# Tuning a nanobody against a bacterial glycosyltransferase

The target is a bacterial glycosyltransferase.

Target sequence: MTNFRHHANHLFDKVLPAVDNLTHPRAIAYATLGLVYYAKKNGSSAVMEQIKRNTERLYALFEPHIDKEWLWFEEKVSYANSRIPQAMIQAGLFLHNKKLIDRGTKILDWLIAHQFHHGIFSPVGNMGWLTLERKAQFDQQPLEANGMIDACLQAEEYARNGTYADYALKAFYWFTGDNDCAHPLYDFATGGCRDGLHRDGVNLNQGGESTLSWLTSLLSISFYLRNKNNELL

Starting nanobody, numbered sequentially along the chain: QVQLVESGGGLVQAGGSLRLSCAASGSIASYNKMGWYRQAPGKQRELVATITSGGRTDYADSVKGRFTISRDNAKNTVYLQMNSLKPEDTAVYYCRHLQIAGYQLYQYWGQGTQVTVSS

A model of the two together, with the target as the first chain:
């Protein structure tokens, strides 16, 4: 087992310099999440500096917009949106950087305001996205529910008042039919997850991305519930 | 294995009230969510109201202020108090029980109870 750790660390060290070449904010967010996970297990000043550089890039991205009605950095709120504030909050917690947590939380709150309706998670649809003028209601994708769950659970780790846990659970129940169409995405017979919620029904295909989105969502919620139960015992 | 038995449906005049009950029996997990869905002829099933084992409730906009969901955890029973009923509320009402146990999600449905609201 230690042999695999040595090879993984060596490979990680070889690819780390390429992270500075990432130009897309969502790629920077995903890389930051992976770096935080790595840094929690393995002390490394190079990884710590990379996390700081990545978070400075994400923080600056919103600087011109953060106090406006449209605080998003793009003309459209599209896909994997919650990963950006998740990365900021999660890295902020790891770095003990309150400014980063506060900005990430403000961005998350803004996404929540646009994606929750009367207690139901209604993610931005991919047939037009969210712009200043309109919000597409369909098609809704499992990866957006997973991202919202994970972002909310990170915000709850800081706030510890139940508010974000409630949003995470609402996003989780989206998979089970608590959504705009009352159609489950998770297939209880197969264990797979359907690919999207469409205006005229669910996309019955059960792709790997959708099923992994479901499985990681279930794990995240289950870990949260188990830890909450243990605290109360 | 969880079994659900609904009761309390029937025929009622517009403006009237009904109370639905859903009794759950079997292996009930600590973390669960129960709720009511409804389906009118020719329409898709829609969410009506939900309640968690911790007591948090949520309602569809179309019923907010008129319907109240509650639960008696000692009896593993949830109730839906339906006031100011409208013809648009006519549907088969289904109870659903969701629980998370052992890192798995389990879903159970009742057989449904008919609610008919005459104008």
């Amino acid at each position: 087992m230690t042999n695999f750790r040595h090879h993984a660390n060596h490979l990680f060290d070889k690819v780390l310099p390429a992270v500075d070449n990432l130009t897309h904010p969502r790629a920077i967010a995903y890389a930051t999440l992976g770096l935080v996970y790595y840094a929690k297990k393995n002390g490394s000043s190079a990884v710590m500096e990379q996390i700081k550089r990545n978070t400075e890039r994400l923080y600056a991205l919103f600087e011109p917009h953060i106090d406006k009605e449209w605080l998003w950095f793009e003309e459209k709120v599209s896909y994997a949106n919650s990963r950006i504030p998740q990365a900021m909050i999660q890295a902020g917690l790891f770095l003990h950087n309150k400014k980063l947590i506060d900005r990430g939380t403000k961005i998350l709150d803004w996404l929540i305001a646009h994606q929750f309706h009367h207690g139901i998670f209604s993610p931005v649809g991919n047939m037009g996205w969210l712009t200043l003028e309109r919000k597409a209601q369909f098609d809704q994708q499992p990866l957006e529910a997973n991202g919202m769950i994970d972002a909310c659970l990170q915000a709850e780790e800081y706030a510890r008042n139940g508010t974000y846990a409630d949003y995470a659970l609402k996003a989780f129940y989206w998979f089970t039919g608590d959504n705009d169409c009352a159609h489950p995405l998770y297939d209880f017979a197969t264990g797979g997850c359907r690919d999207g919620l469409h205006r005229d029904g669910v996309n019955l295909n059960q792709g790997g991305e959708s099923t992994l989105s479901w499985l990681t969502s279930l794990l995240s919620i289950s870990f949260y519930l188990r830890n909450k139960n243990n605290e109360l015992l | 294995q969880v079994q659900l038995v609904e009761s309390g449906g029937g025929l009622v005049q517009a403006g009237g009230s009904l109370r639905l009950s859903c009794a759950a029996s079997g292996s009930i997990a600590s973390y669960n969510k129960m709720g009511w869905y409804r389906q009118a002829p020719g329409k898709q099933r829609e969410l009506v109201a939900t309640i968690t084992s911790g007591g948090r409730t949520d309602y569809a906009d179309s019923v907010k202020g008129r319907f109240t969901i509650s639960r008696d955890n000692a009896k593993n029973t949830v109730y839906l108090q339906m006031n100011s009923l409208k013809p648009e509320d006519t549907a088969v009402y289904y109870c659903r029980h969701l629980q998370i146990a052992g890192y798995q999600l389990y879903q159970y449905w009742g057989q449904g109870t008919q609610v008919t609201v005459s104008s």

All structures and binding outcomes here are computed estimates that await experimental confirmation.

## CDR1 and CDR2

Problem 1. Binder Lys33 rests against target Tyr173 and forms a salt bridge with target Asp178. Would you expect Lys33Leu to help this binder engage the target?

Solution. No, it is predicted to hinder engagement, so the starting design remains the incumbent, the best so far. Leucine still touches Tyr173 but cannot pair with Asp178, which probably explains the loss.

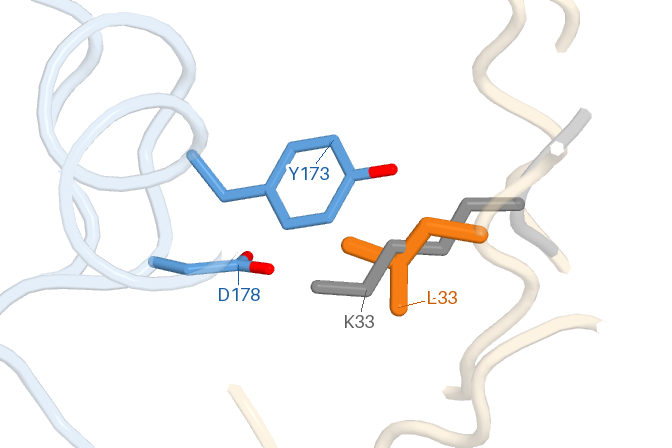
Lys33Leu beside target Tyr173 and Asp178, with the old side chain gray, the new one orange and target residues blue. Dashes in these pictures mark polar contacts in a single prediction; the description keeps to bonds found in a majority of the models.

Problem 2. Lys33Arg replaces the same lysine beside target Tyr173 and Asp178. Is it better, worse or the same as the incumbent?

Solution. Predicted better, and the swap is carried forward. Arginine keeps both contacts, and binder Tyr37 now packs against Asp178. The broad guanidinium group may fit the ring and carboxylate better than lysine's amine.

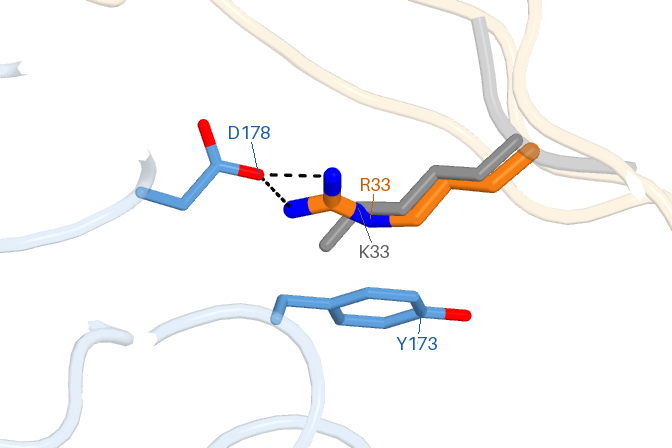
Lys33Arg beside target Tyr173 and Asp178.

Problem 3. Binder Tyr31 leans on target Leu225. Is the Tyr31Phe variant predicted to be the better binder?

Solution. No, predicted comparable, so tyrosine stays. Phenylalanine touches target Leu225 and Asn229, suggesting that the ring suffices without its hydroxyl in this design.

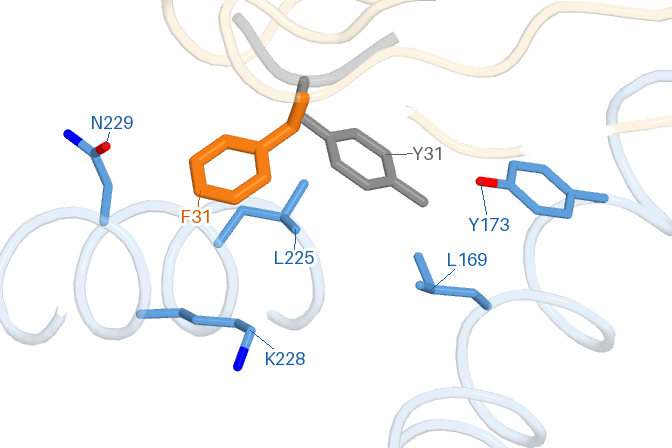
Tyr31Phe with target Leu169, Tyr173, Leu225, Lys228 and Asn229.

Problem 4. Binder Arg56 lies against target Asp166 and forms a salt bridge with it. Is Arg56Tyr an upgrade over the incumbent?

Solution. No, it is a large predicted downgrade. Tyrosine only grazes Asp166. A rigid, neutral ring seems a poor substitute for a flexible, positive side chain beside this acid.

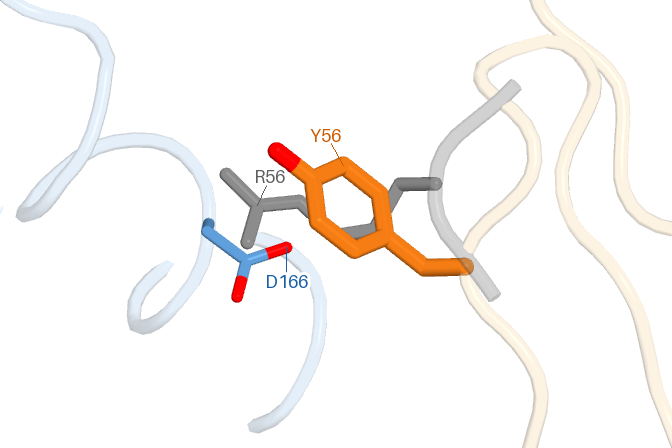
Arg56Tyr beside target Asp166.

## Around the target's Asp178 loop

Problem 5. Binder Arg96, in CDR3, contacts target Thr176, hydrogen-bonds to its backbone and forms a salt bridge with target Asp178. Does Arg96Tyr weaken or strengthen the association?

Solution. It greatly weakens the predicted association. No reliable bound arrangement emerges, so the new contacts are unknown. Losing a positive partner for Asp178 is a plausible cause.

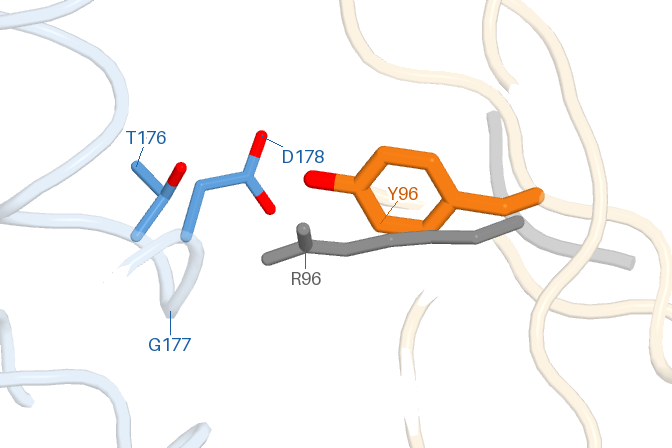
Arg96Tyr with target Thr176, Gly177 and Asp178.

Problem 6. Binder Tyr59, in CDR2, has no consistent contact with the target. Would you expect Tyr59Trp to help engagement?

Solution. No, modelled engagement seems unaffected, and the swap is set aside. Tryptophan just brushes target His118, so this position is probably too peripheral for a larger ring to matter.

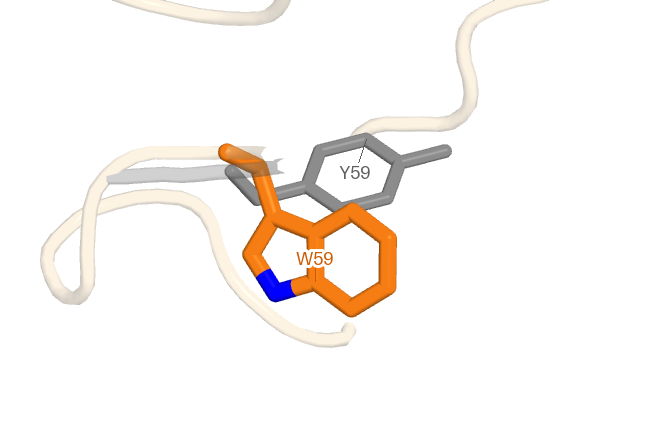
Tyr59Trp, with no target residue near enough to draw.

Problem 7. Binder Arg33 sits against target Tyr173 and pairs with the charge of target Asp178. Is Arg33His better, worse or the same?

Solution. Predicted worse. Histidine keeps the Tyr173 contact but offers Asp178 a hydrogen bond instead of a salt bridge, and several other contacts rearrange. Being shorter and mostly neutral, it probably complements the carboxylate less well.

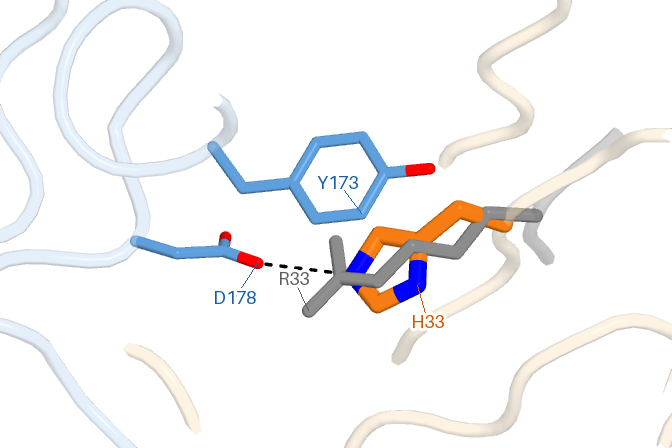
Arg33His beside target Tyr173 and Asp178.

## CDR3 and CDR2

Problem 8. Binder Leu105 nestles among target Phe172, Tyr186, Phe188 and Trp214. Is the Leu105Glu variant predicted to be the better binder?

Solution. No, predicted worse. The nanobody adopts a different pose, with the glutamate near the like charge of target Glu63. The aromatic patch likely disfavors a carboxylate, which is costly to remove from water.

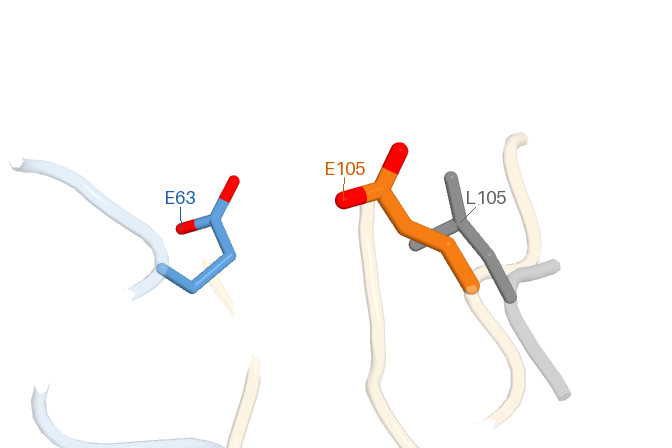
Leu105Glu near target Glu63, with the old binder laid onto the new pose.

Problem 9. Binder Asp58 forms a salt bridge with target Lys170. Is Asp58Arg an upgrade over the incumbent?

Solution. No, it is a predicted downgrade. The pose shifts, and arginine reaches target Ile120, Asp178 and the Asn179 backbone. Despite its new salt bridge to Asp178, the Lys170 pairing is gone, binder Tyr37 loses its hold on Asp178, and binder Arg56 stops packing against target Asp166. These losses apparently outweigh the gains.

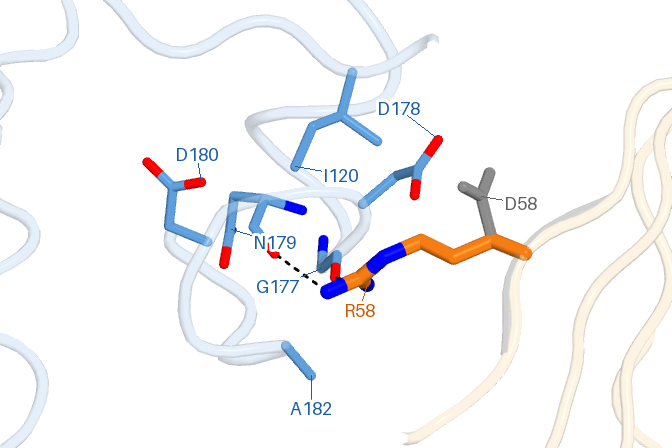
Asp58Arg with target Ile120, Asp178, Asn179 and neighbors, the old binder laid onto the new pose.

Problem 10. Binder Tyr103 lies along target Leu219 and Ser222 and hydrogen-bonds to target Arg226. Does Tyr103Arg weaken or strengthen the association?

Solution. It is predicted to do neither, so the incumbent stands. Arginine merely skims target Leu218, while binder Gln44 gains a hydrogen bond to the backbone of target Asp180. The contacts do not clearly explain why losing the ring costs so little.

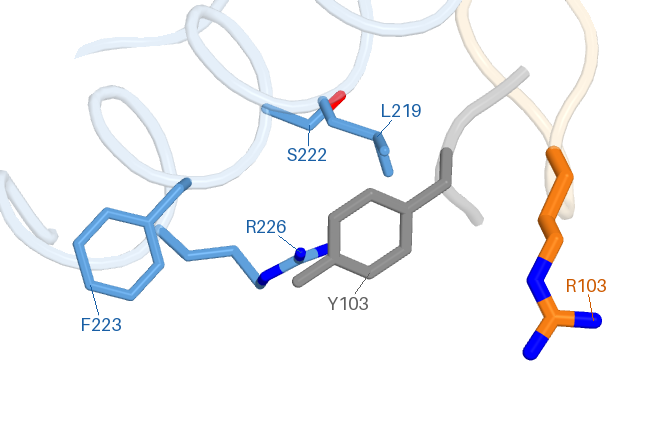
Tyr103Arg with target Leu219, Ser222, Phe223 and Arg226.

Problem 11. Binder Gln107 touches target Phe188. Would you expect Gln107Leu to help engagement?

Solution. Yes, it is predicted to help, and the swap joins Lys33Arg in the incumbent. Leucine also meets Phe188, and its nonpolar surface probably suits that ring better than an amide does. Elsewhere, binder Ile100 trades target Leu218 for Leu225, and binder Arg96 loses its packing against target Thr176.

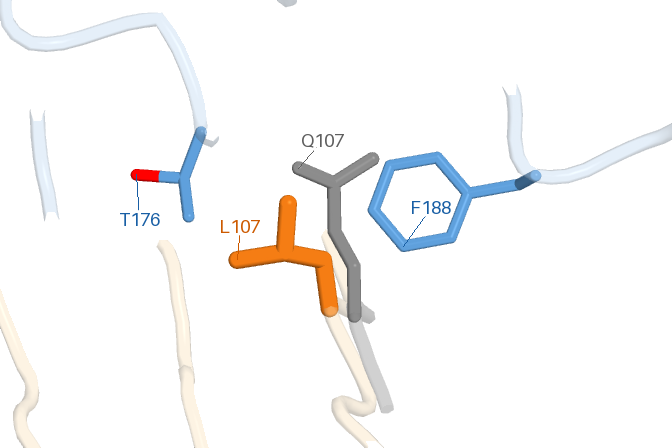
Gln107Leu with target Thr176 and Phe188.

## Along the target's C-terminal end

Problem 12. In the current incumbent, binder Tyr31 touches target Leu225 and hydrogen-bonds to target Tyr173. Is Tyr31Phe better, worse or the same in this setting?

Solution. Predicted better, and it is kept. Phenylalanine gives up the hydrogen bond and settles among target Leu169, Leu225 and Leu233, which plausibly welcome a wholly nonpolar ring. The same swap is neutral in trial 3, before Gln107Leu, so its value appears to depend on the surrounding design.

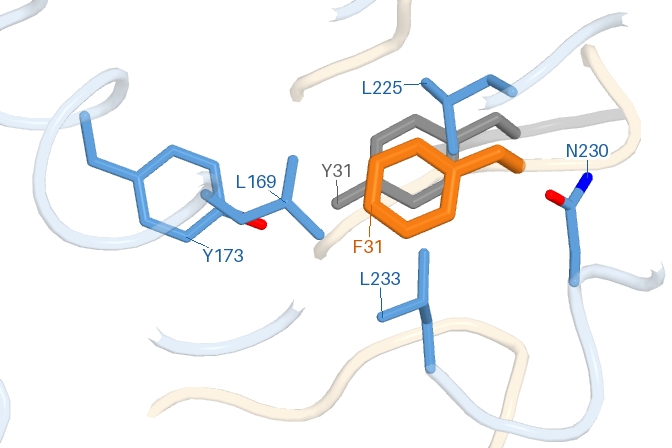
Tyr31Phe with target Leu169, Tyr173, Leu225, Asn230 and Leu233.

Problem 13. Binder Arg56 now contacts target Asp166 and Leu233 and hydrogen-bonds to the backbone of target Leu232. Is the Arg56Trp variant predicted to be the better binder?

Solution. No, predicted far worse. The variant cannot be placed on the target with confidence. Together with Arg56Tyr, this suggests that bulky rings cannot reproduce arginine's flexible reach and polar tip.

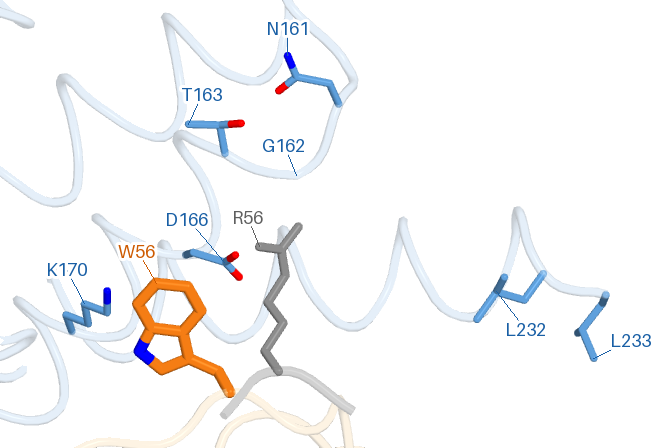
Arg56Trp with target Asp166, Lys170, Leu232, Leu233 and neighbors.

Problem 14. Binder Tyr103 now spans target Leu219, Ser222, Phe223 and Arg226, hydrogen-bonding to the arginine. Is Tyr103His an upgrade?

Solution. No, it is a predicted downgrade. Histidine hydrogen-bonds to both Ser222 and Arg226, but packing against Arg226 disappears, and binder Phe31 and Gln44 lose some packing too. That may explain the drop, though arginine's neutral result in an earlier incumbent argues against a simple packing rule.

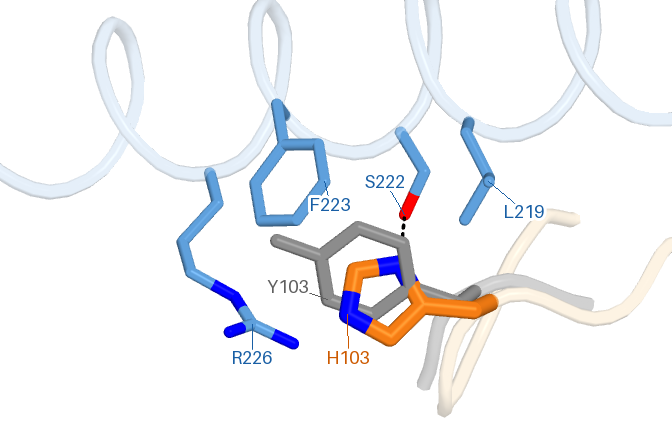
Tyr103His with target Leu219, Ser222, Phe223 and Arg226.

## Around target Phe172 and Tyr173

Problem 15. Binder Arg33 still rests on target Tyr173 and forms its salt bridge with target Asp178. Does Arg33Trp weaken or strengthen the association?

Solution. It sharply weakens the computed association, leaving no trustworthy pose. As with leucine and histidine, the missing positive charge is a likely cause, and tryptophan's bulk may add crowding.

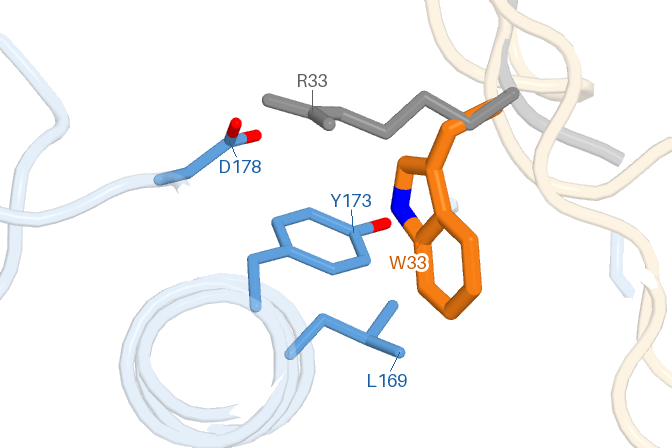
Arg33Trp laid onto the earlier design's pose, with target Leu169, Tyr173 and Asp178.

Problem 16. Binder Leu105 now touches target Phe172, Thr176, Phe188 and Trp214. Would you expect Leu105Ala to help engagement?

Solution. No, predicted engagement is about the same, so leucine stays. Alanine retains only the Trp214 contact, and binder Leu98 loses touch with target Thr176. Filling this patch completely seems unnecessary.

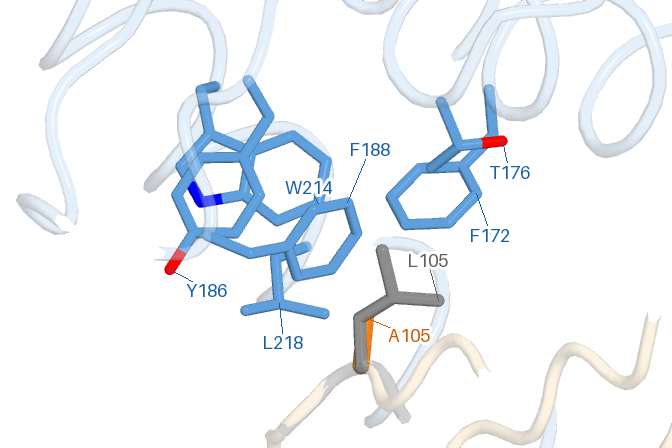
Leu105Ala with target Phe172, Thr176, Tyr186, Phe188, Trp214 and Leu218.

Problem 17. Leu105Asp replaces the same leucine among target Phe172, Thr176, Phe188 and Trp214. Is it better, worse or the same as the incumbent?

Solution. Predicted far worse, with no dependable placement on the target. Since alanine is tolerated and glutamate is not, negative charge probably matters more here than lost bulk.

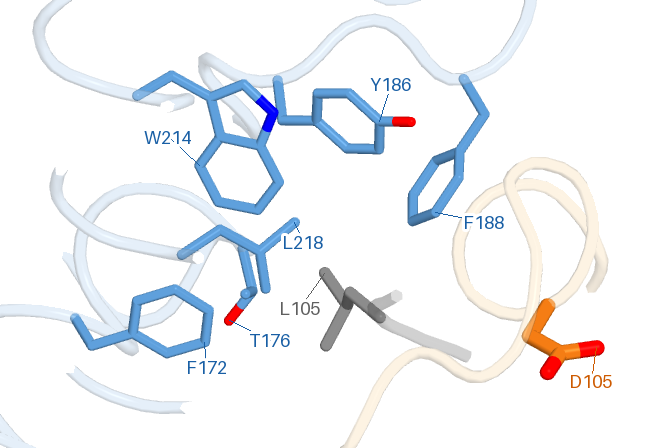
Leu105Asp laid onto the earlier design's pose, with target Phe172, Thr176, Phe188, Trp214 and neighbors.

## What this target wants from a binder

The best design overall carries Tyr31Phe, Lys33Arg and Gln107Leu. It is predicted to bind far better than the starting nanobody, with a confidently modelled interface.

Final sequence: QVQLVESGGGLVQAGGSLRLSCAASGSIASFNRMGWYRQAPGKQRELVATITSGGRTDYADSVKGRFTISRDNAKNTVYLQMNSLKPEDTAVYYCRHLQIAGYQLYLYWGQGTQVTVSS

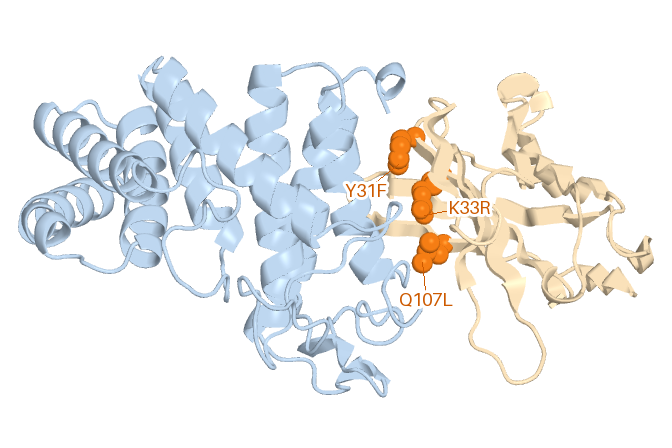
The whole final complex, with the target pale blue, the binder pale orange and side chains that differ from the start as orange spheres.

The predictions favor arginine at binder positions 33, 56 and 96. Arg33 and Arg96 form salt bridges with target Asp178, which also accepts a hydrogen bond from binder Tyr37. Arg56 reaches target Asp166 and the C-terminal residues. Positive charge is not favored everywhere, however: binder position 58 does better as aspartate, paired with target Lys170.

Around these polar contacts, the predictions favor nonpolar side chains: phenylalanine at binder position 31 among the target's leucines, and leucine at 107 against target Phe188. Binder position 105 accepts leucine or alanine, while 103 does better with tyrosine than histidine and tolerates arginine in the one design tested.

The swaps to avoid, by these predictions, are aromatic rings in place of the three arginines, leucine at 33, charge reversal at 58, and an acid at 105 facing the target's aromatic patch.